# Minibinder mutations against a transposase IS200-like protein

The target was a transposase IS200-like domain-containing protein from Leptotrichiaceae.

Target sequence: MFKEYNHSAFSLHYELVLVTKNKTPIFNEDIVNFGVEIFKNISVSYQVNLTGIHFEATHMHFKFEAYPTTNLYKFINAYKSASSRKIKNYYPEVRDKLSGTAMWEANYFLITTGVSSNDIVLHYIEEYIKCDEIHHEHTENCIGE

Starting binder: SEEEAQELAEEIAEAALEVEEESRETGEPVYAVWIPGDDGPPESRVKTTDEEEVRRLVREFLQ

The two are predicted to dock like this:
């Protein structure tokens, strides 16, 4: 049973991991930025707010907020479909690597997270940025930006 | 099927609401993890307060 949300936004928090078909190495910064713009564009129709991204050659991570009434399954499938089509059309090298298959694996990893206040959300974002620097390198000091 | 997909979407949203409420009630983080597919049952469903467990599950998924 969903809660009614009439007077204040109640944001639910998610992390999504999408993996390329057969772990085909596709992403670089240019292709990622193209895919992120598609994510943002579709997000408008689903009341989704992108709050963070991370990528490797074979997968993308999205951090985002949505209302409880957002149909996440429909949103994610819309993104998978649109990004697969548009990226293959705009980047022939991606199309060649995929040999006519869809871009994404069917399964995806979805995390719902709980927060107790807006301060926790802001604190989590700040720590994610700083601690992400730790996970990238053996130099583990967080660097303020 | 489309009906099964819609039911899964509602189940995930309901779990997200429960996670949010539980986290607020206890003051501790709570996470729910799903691995949905095109039309099969989710491969994994886990509810935990242990962020390290969630990161291990992500690493296993990516292997």
């Amino acid at each position: 049973m969903f809660k009614e949300y009439n007077h204040s936004a109640f944001s639910l928090h998610y992390e999504l991991v999408l993996v390329t078909k057969n772990k085909t190495p596709i992403f670089n910064e240019d292709i990622v930025n193209f895919g992120v713009e598609i994510f943002k564009n579709i997000s408008v129709s689903y009341q989704v707010n992108l709050t963070g991204i991370h990528f490797e050659a074979t997968h993308m991570h999205f951090k985002f907020e949505a209302y409880p009434t957002t149909n996440l399954y429909k949103f994610i499938n819309a993104y998978k479909s649109a990004s697969s089509r548009k990226i293959k059309n705009y980047y022939p090298e991606v199309r060649d690597k995929l040999s006519g298959t869809a871009m994404w694996e069917a399964n995806y990893f979805l995390i719902t997270t709980g927060v107790s206040s807006n301060d926790i959300v802001l604190h989590y974002i700040e720590e994610y940025i700083k601690c992400d620097e730790i996970h990238h390198e053996h130099t583990e000091n967080c660097i303020g930006e | 099927s489309e009906e099964e997909a819609q039911e899964l979407a509602e189940e995930i949203a309901e779990a997200a609401l429960e996670v949010e409420e539980e986290s607020r009630e206890t003051g501790e983080p709570v996470y729910a993890v799903w691995i949905p597919g095109d039309d099969g049952p989710p491969e994994s469903r886990v509810k935990t307060t242990d962020e390290e467990e969630v990161r291990r599950l992500v690493r296993e998924f990516l292997q």

All structures and binding outcomes here were predicted, with no experimental measurements behind them.

## W34K and L62N

Binder Trp34 made a backbone hydrogen bond with target Leu110, while binder Leu62 touched target His59 and bonded through its backbone to Lys23. In this variant, predicted recognition was far poorer than in the starting design. No reliable complex emerged, and either loss of hydrophobic surface could have been responsible.

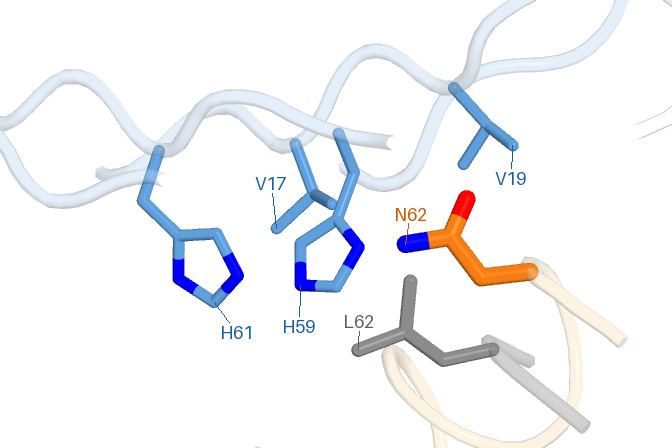
L62N overlaid on the earlier pose near target Val17, Val19, His59 and His61, with the old side chain gray, the new orange and the target blue. Only one of the repeated predictions is pictured each time, with dashes for its possible hydrogen bonds; the text goes by what most predictions agree on, which may be fewer bonds.

## A16G and I35L

Binder Ala16, in the first helix, nestled against target Leu12, Tyr14 and Thr112; Ile35, in the first strand, met target Phe109. After these mutations, computed affinity was far lower. The binder's placement was uncertain, perhaps because glycine loosens helices and leucine suits strands less than isoleucine.

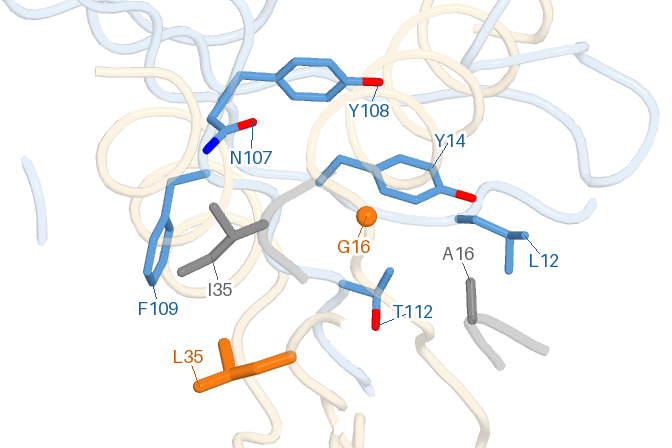
A16G and I35L overlaid on the earlier pose near target Leu12, Tyr14, Phe109 and Thr112.

## A16V and L62R

Binder Ala16 faced target Leu12, Tyr14 and Thr112, and Leu62 lay beside target His59. Bearing both substitutions, the binder was predicted to bind much less strongly. No dependable pose was found. Valine may have crowded alanine's niche, or arginine may have repelled target Lys23.

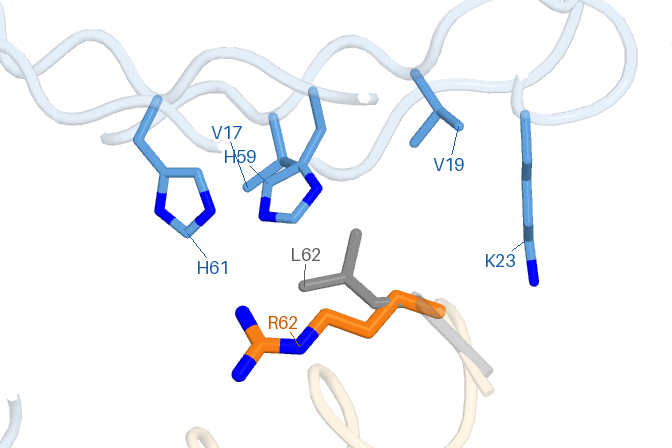
L62R overlaid on the earlier pose near target Val19, Lys23 and His59.

## E10D and F61I

Binder Glu10 had no lasting target contact, whereas Phe61, in the second helix, covered target Val17, Val19, Asn107, Tyr108 and Phe109. Our model estimated that the pair diminished binding. Asp10 stayed unengaged, Ile61 reached only Phe109, and binder Pro36 lost its backbone bond to target Tyr108. Isoleucine probably could not span the ring's patch.

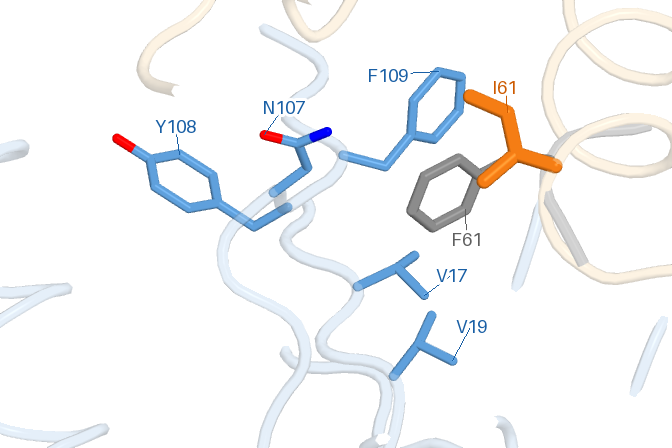
F61I beside target Val17, Val19, Asn107, Tyr108 and Phe109.

## E14F and V54A

Binder Glu14 lacked a steady partner, and Val54 rested against target Ile111. The binder bearing both mutations was expected to stick far worse than the best design so far. Its position was unresolved; shrinking Val54 may have left a cavity, though Phe14 could also have contributed.

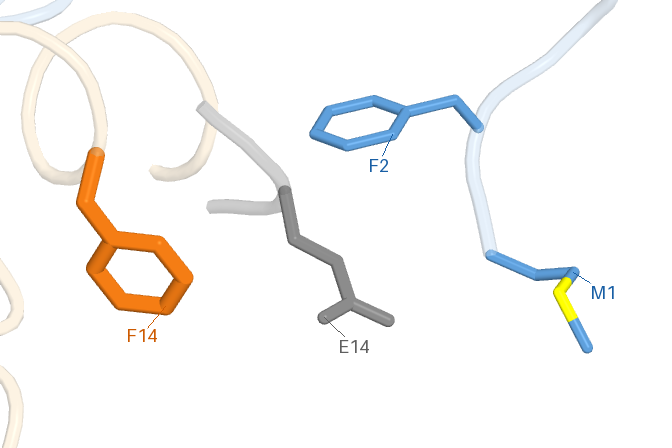
E14F overlaid on the earlier pose near target Met1 and Phe2.

## L17Q and W34H

Binder Leu17 touched target Phe2, Tyr5, Phe10, Leu12 and Pro68, and Trp34 paired with the backbone of target Leu110. In this variant, predicted recognition roughly equalled that of the starting design, which was retained. Gln17 kept only Leu12, while His34 added contact with Leu110 and a hydrogen bond to target Thr112. Gains may have offset losses.

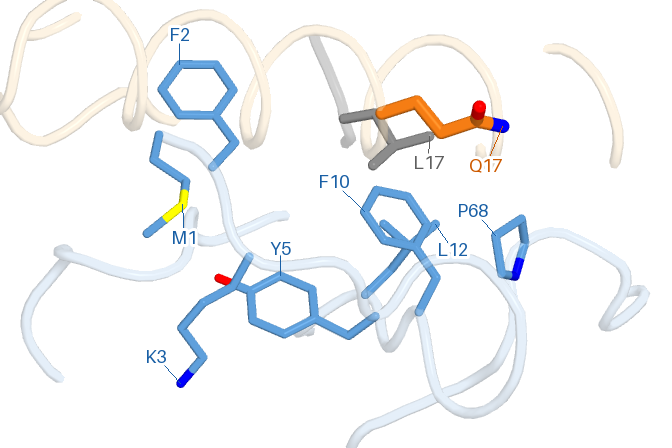
L17Q near target Phe2, Tyr5, Phe10, Leu12 and Pro68.

## L17M and R24N

Binder Leu17 occupied that largely aromatic patch, and Arg24 grazed target Phe10 and Val115. After these mutations, computed affinity was about the same, and neither was kept. Met17 retained target Leu12 and Pro68, and Asn24 brushed Val115. Leu17's aromatic contacts again appeared dispensable.

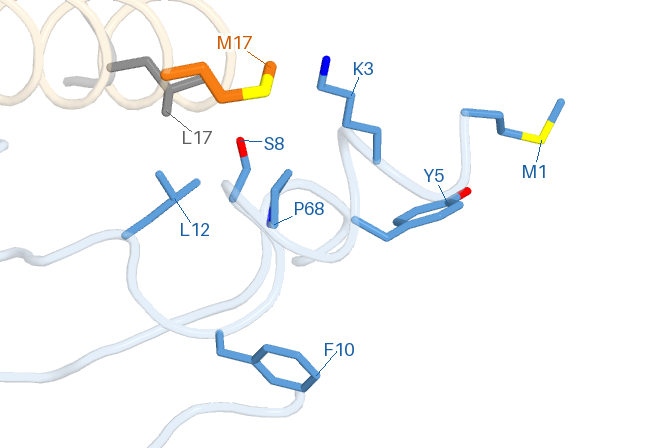
L17M near target Tyr5, Phe10, Leu12 and Pro68.

## S23G and F61L

Binder Ser23 touched target Gly114, and Phe61 bridged the target strands carrying Val17 and Phe109. Bearing these substitutions, the binder was predicted to bind less strongly. Gly23 disengaged, and Leu61 held target Val19, Tyr108 and Phe109 but missed Val17 and Asn107. As with isoleucine, reduced coverage was a plausible cause, although not isolated.

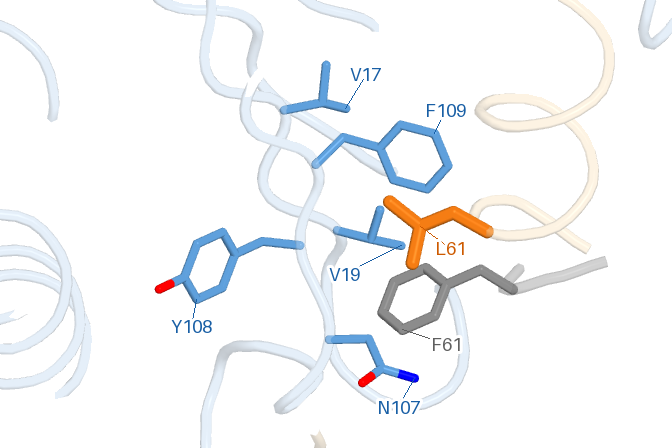
F61L beside target Val17, Val19, Asn107, Tyr108 and Phe109.

## W34Q and I35T

Binder Trp34 and Ile35 ran alongside target Leu110 and Phe109, respectively. Our model estimated that these mutations diminished binding. Both contacts survived, but the backbone bond from binder Pro36 to target Tyr108 disappeared. That bond was also lost in designs that held level, so threonine's poorer hydrophobic match to Phe109 may have mattered more.

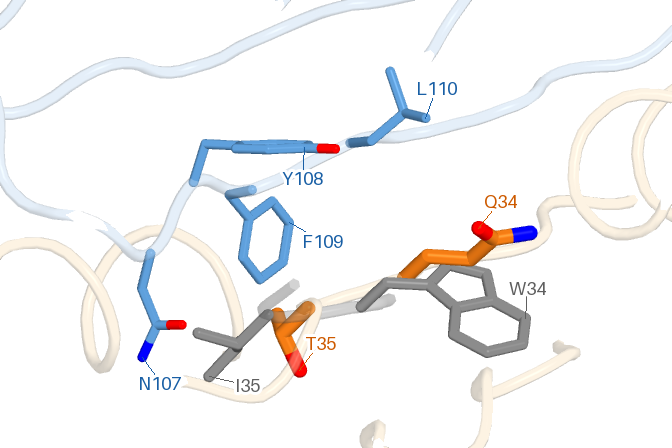
W34Q and I35T along target Asn107, Tyr108, Phe109 and Leu110.

## A5P and A16R

Binder Ala5 leaned on target Tyr73, and Ala16 on target Leu12, Tyr14 and Thr112. The doubly mutated binder was expected to stick far worse than the best design so far. No trustworthy arrangement emerged. Proline could have distorted the helix, and arginine was probably too large for alanine's niche.

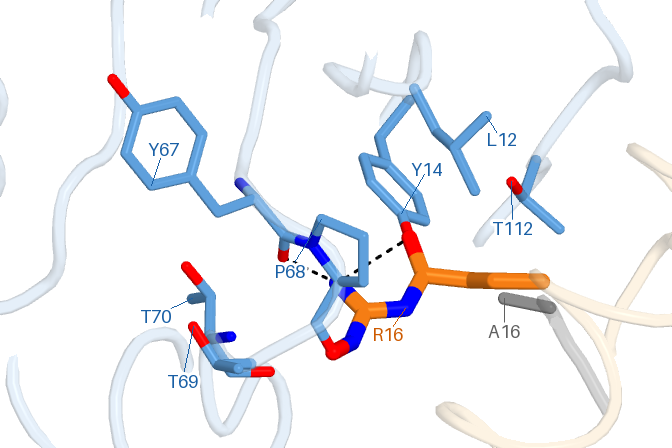
A16R near target Leu12, Tyr14, Pro68 and Thr112.

## A16G and L62A

Binder Ala16 presented its methyl group to target Leu12, Tyr14 and Thr112, while Leu62 met target His59. In this variant, predicted recognition was far poorer than in the starting design. The binding mode was undetermined. Both mutations removed nonpolar surface, which could have weakened either helix's hold.

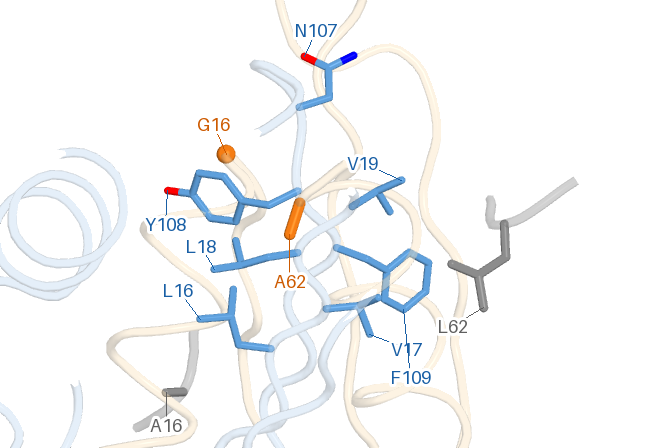
A16G and L62A overlaid on the earlier pose, with target Val17, Val19, Tyr108 and Phe109 drawn.

## E20Q and G37S

Binder Glu20 lay against target Phe10, Leu12 and Gly114; Gly37 skimmed target Tyr73, Ala106 and Asn107. After these mutations, computed affinity was higher, making this the best design so far. Gln20 hydrogen-bonded to the backbone of target Ser11. Ser37 bonded to Asn107 and, through its backbone, to Tyr73. Neutral polar groups apparently suited these sites, though their contributions were inseparable.

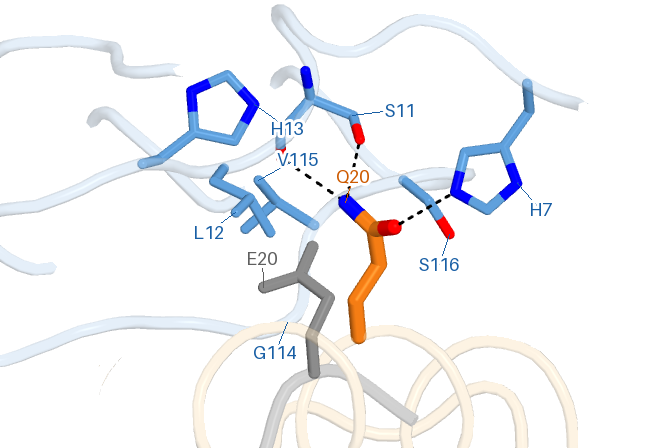
E20Q near target Ser11, Leu12 and Gly114.

## Y31E and V54T

Binder Tyr31 covered target Ile111 and Thr113, and Val54 also touched Ile111. Bearing these substitutions, the binder was predicted to bind much less strongly than the E20Q/G37S design. Glu31 lost Ile111, Thr54 kept it, and binder Ser37 lost its bond to target Asn107. Ile111 probably preferred nonpolar neighbours.

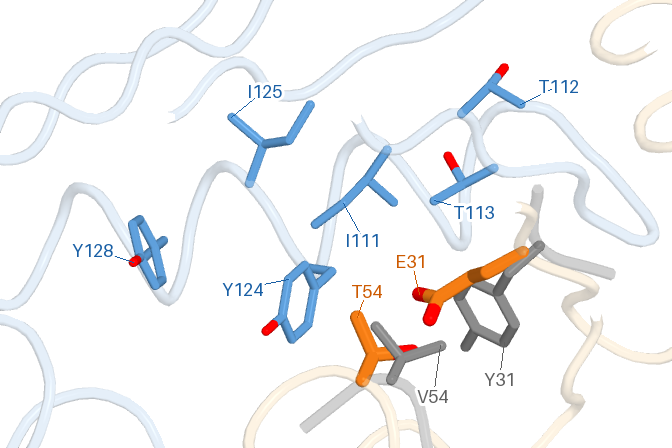
Y31E and V54T around target Ile111, Thr113 and Tyr124.

## D39Q and L57F

Binder Asp39, in a loop, had no persistent partner, and Leu57 touched target Phe109. Our model estimated that these mutations diminished binding relative to the best design so far. Gln39 reached target Ala106 and Phe57 still met Phe109, so the contacts left the decline unexplained.

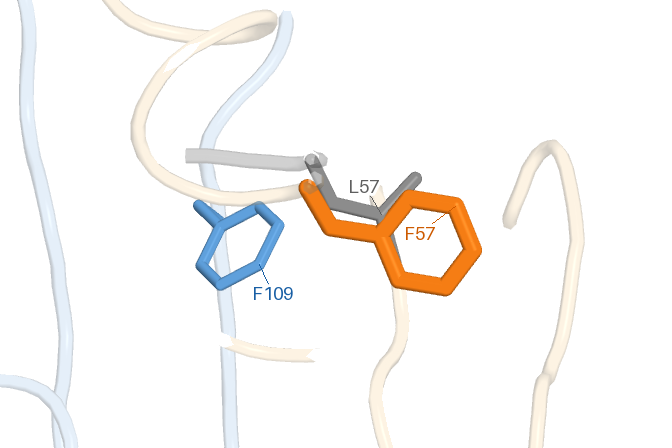
L57F beside target Phe109.

## W34Y and I35L

In the best design so far, binder Trp34 touched target Leu110 and Thr112, and Ile35 touched target Asn107 and Phe109. With both mutations, the binder was expected to stick worse. The pose shifted: Tyr34 kept Leu110, Leu35 disengaged, and binder Pro36 separated from target Tyr108. Isoleucine's branched shape may have helped align the strand.

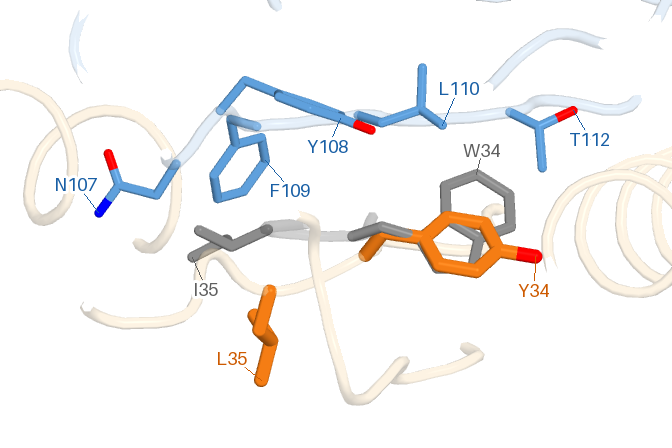
W34Y and I35L along target Asn107, Phe109, Leu110 and Thr112.

## W34F and V58L

Binder Trp34 lay over target Leu110 and Thr112, and Val58 touched target Phe109. In this variant, predicted recognition improved over the best design so far, and both mutations were carried forward. Phe34 kept only the backbone bond to Leu110, while Leu58 reached target Val121 as well as Phe109. That longer hydrophobic reach may have helped, though neither mutation was tested alone.

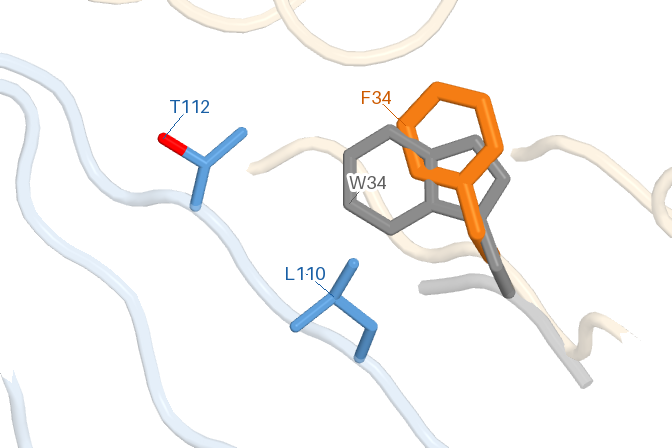
W34F beside target Leu110 and Thr112.

## A9G and P36I

Binder Ala9 touched target Asn71, while Pro36 lay against target Tyr108 and paired with its backbone. After these mutations, computed affinity was higher than for the best design so far, and both were kept. Ile36 preserved the Tyr108 interactions and added target Tyr73. Gly9 only brushed Asn71 and Tyr73, while binder Ala5 and Gln6 engaged target Lys74. Isoleucine plausibly filled the space between the tyrosines, and glycine may have let the helix resettle.

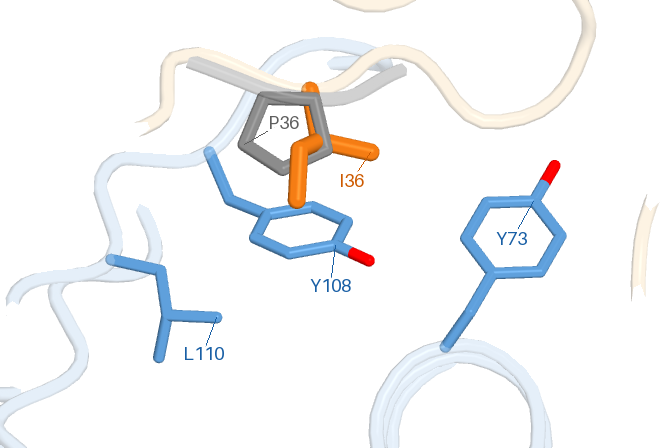
P36I among target Tyr73, Tyr108 and Leu110.

## The final design

The best design overall combined A9G, E20Q, W34F, P36I, G37S and V58L. It had a confidently modelled interface and was predicted to bind far better than the starting design.

Final sequence: SEEEAQELGEEIAEAALEVQEESRETGEPVYAVFIISDDGPPESRVKTTDEEEVRRLLREFLQ

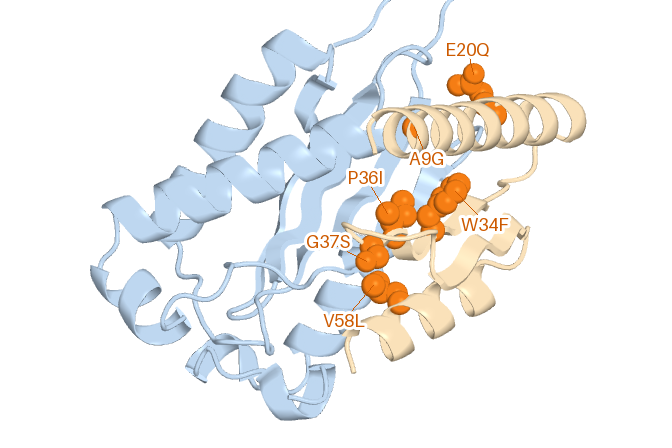
The final complex, with the target pale blue, the binder pale orange and mutated side chains as orange spheres.

## What this target wants

The predictions favored a binder strand pairing through residues 32, 34 and 36 with target Thr112, Leu110 and Tyr108, flanked by helices. Hydrophobic side chains suited this surface: binder Ile35, Leu57, Leu58 and aromatic Phe61 around target Phe109, Ile36 between target Tyr73 and Tyr108, and Tyr31 and Val54 near target Ile111. Small Ala16 suited the first helix, while neutral Gln20 and Ser37 supplied peripheral hydrogen bonds. Binder position 17 tolerated glutamine or methionine, and position 34 histidine or phenylalanine.

Because mutations came in pairs, the cautions remain inferences. The predictions disfavored replacing binder Ala16, Ile35 or Leu62, removing the Phe61 ring, putting proline in the first helix, and placing smaller or polar side chains beside target Ile111.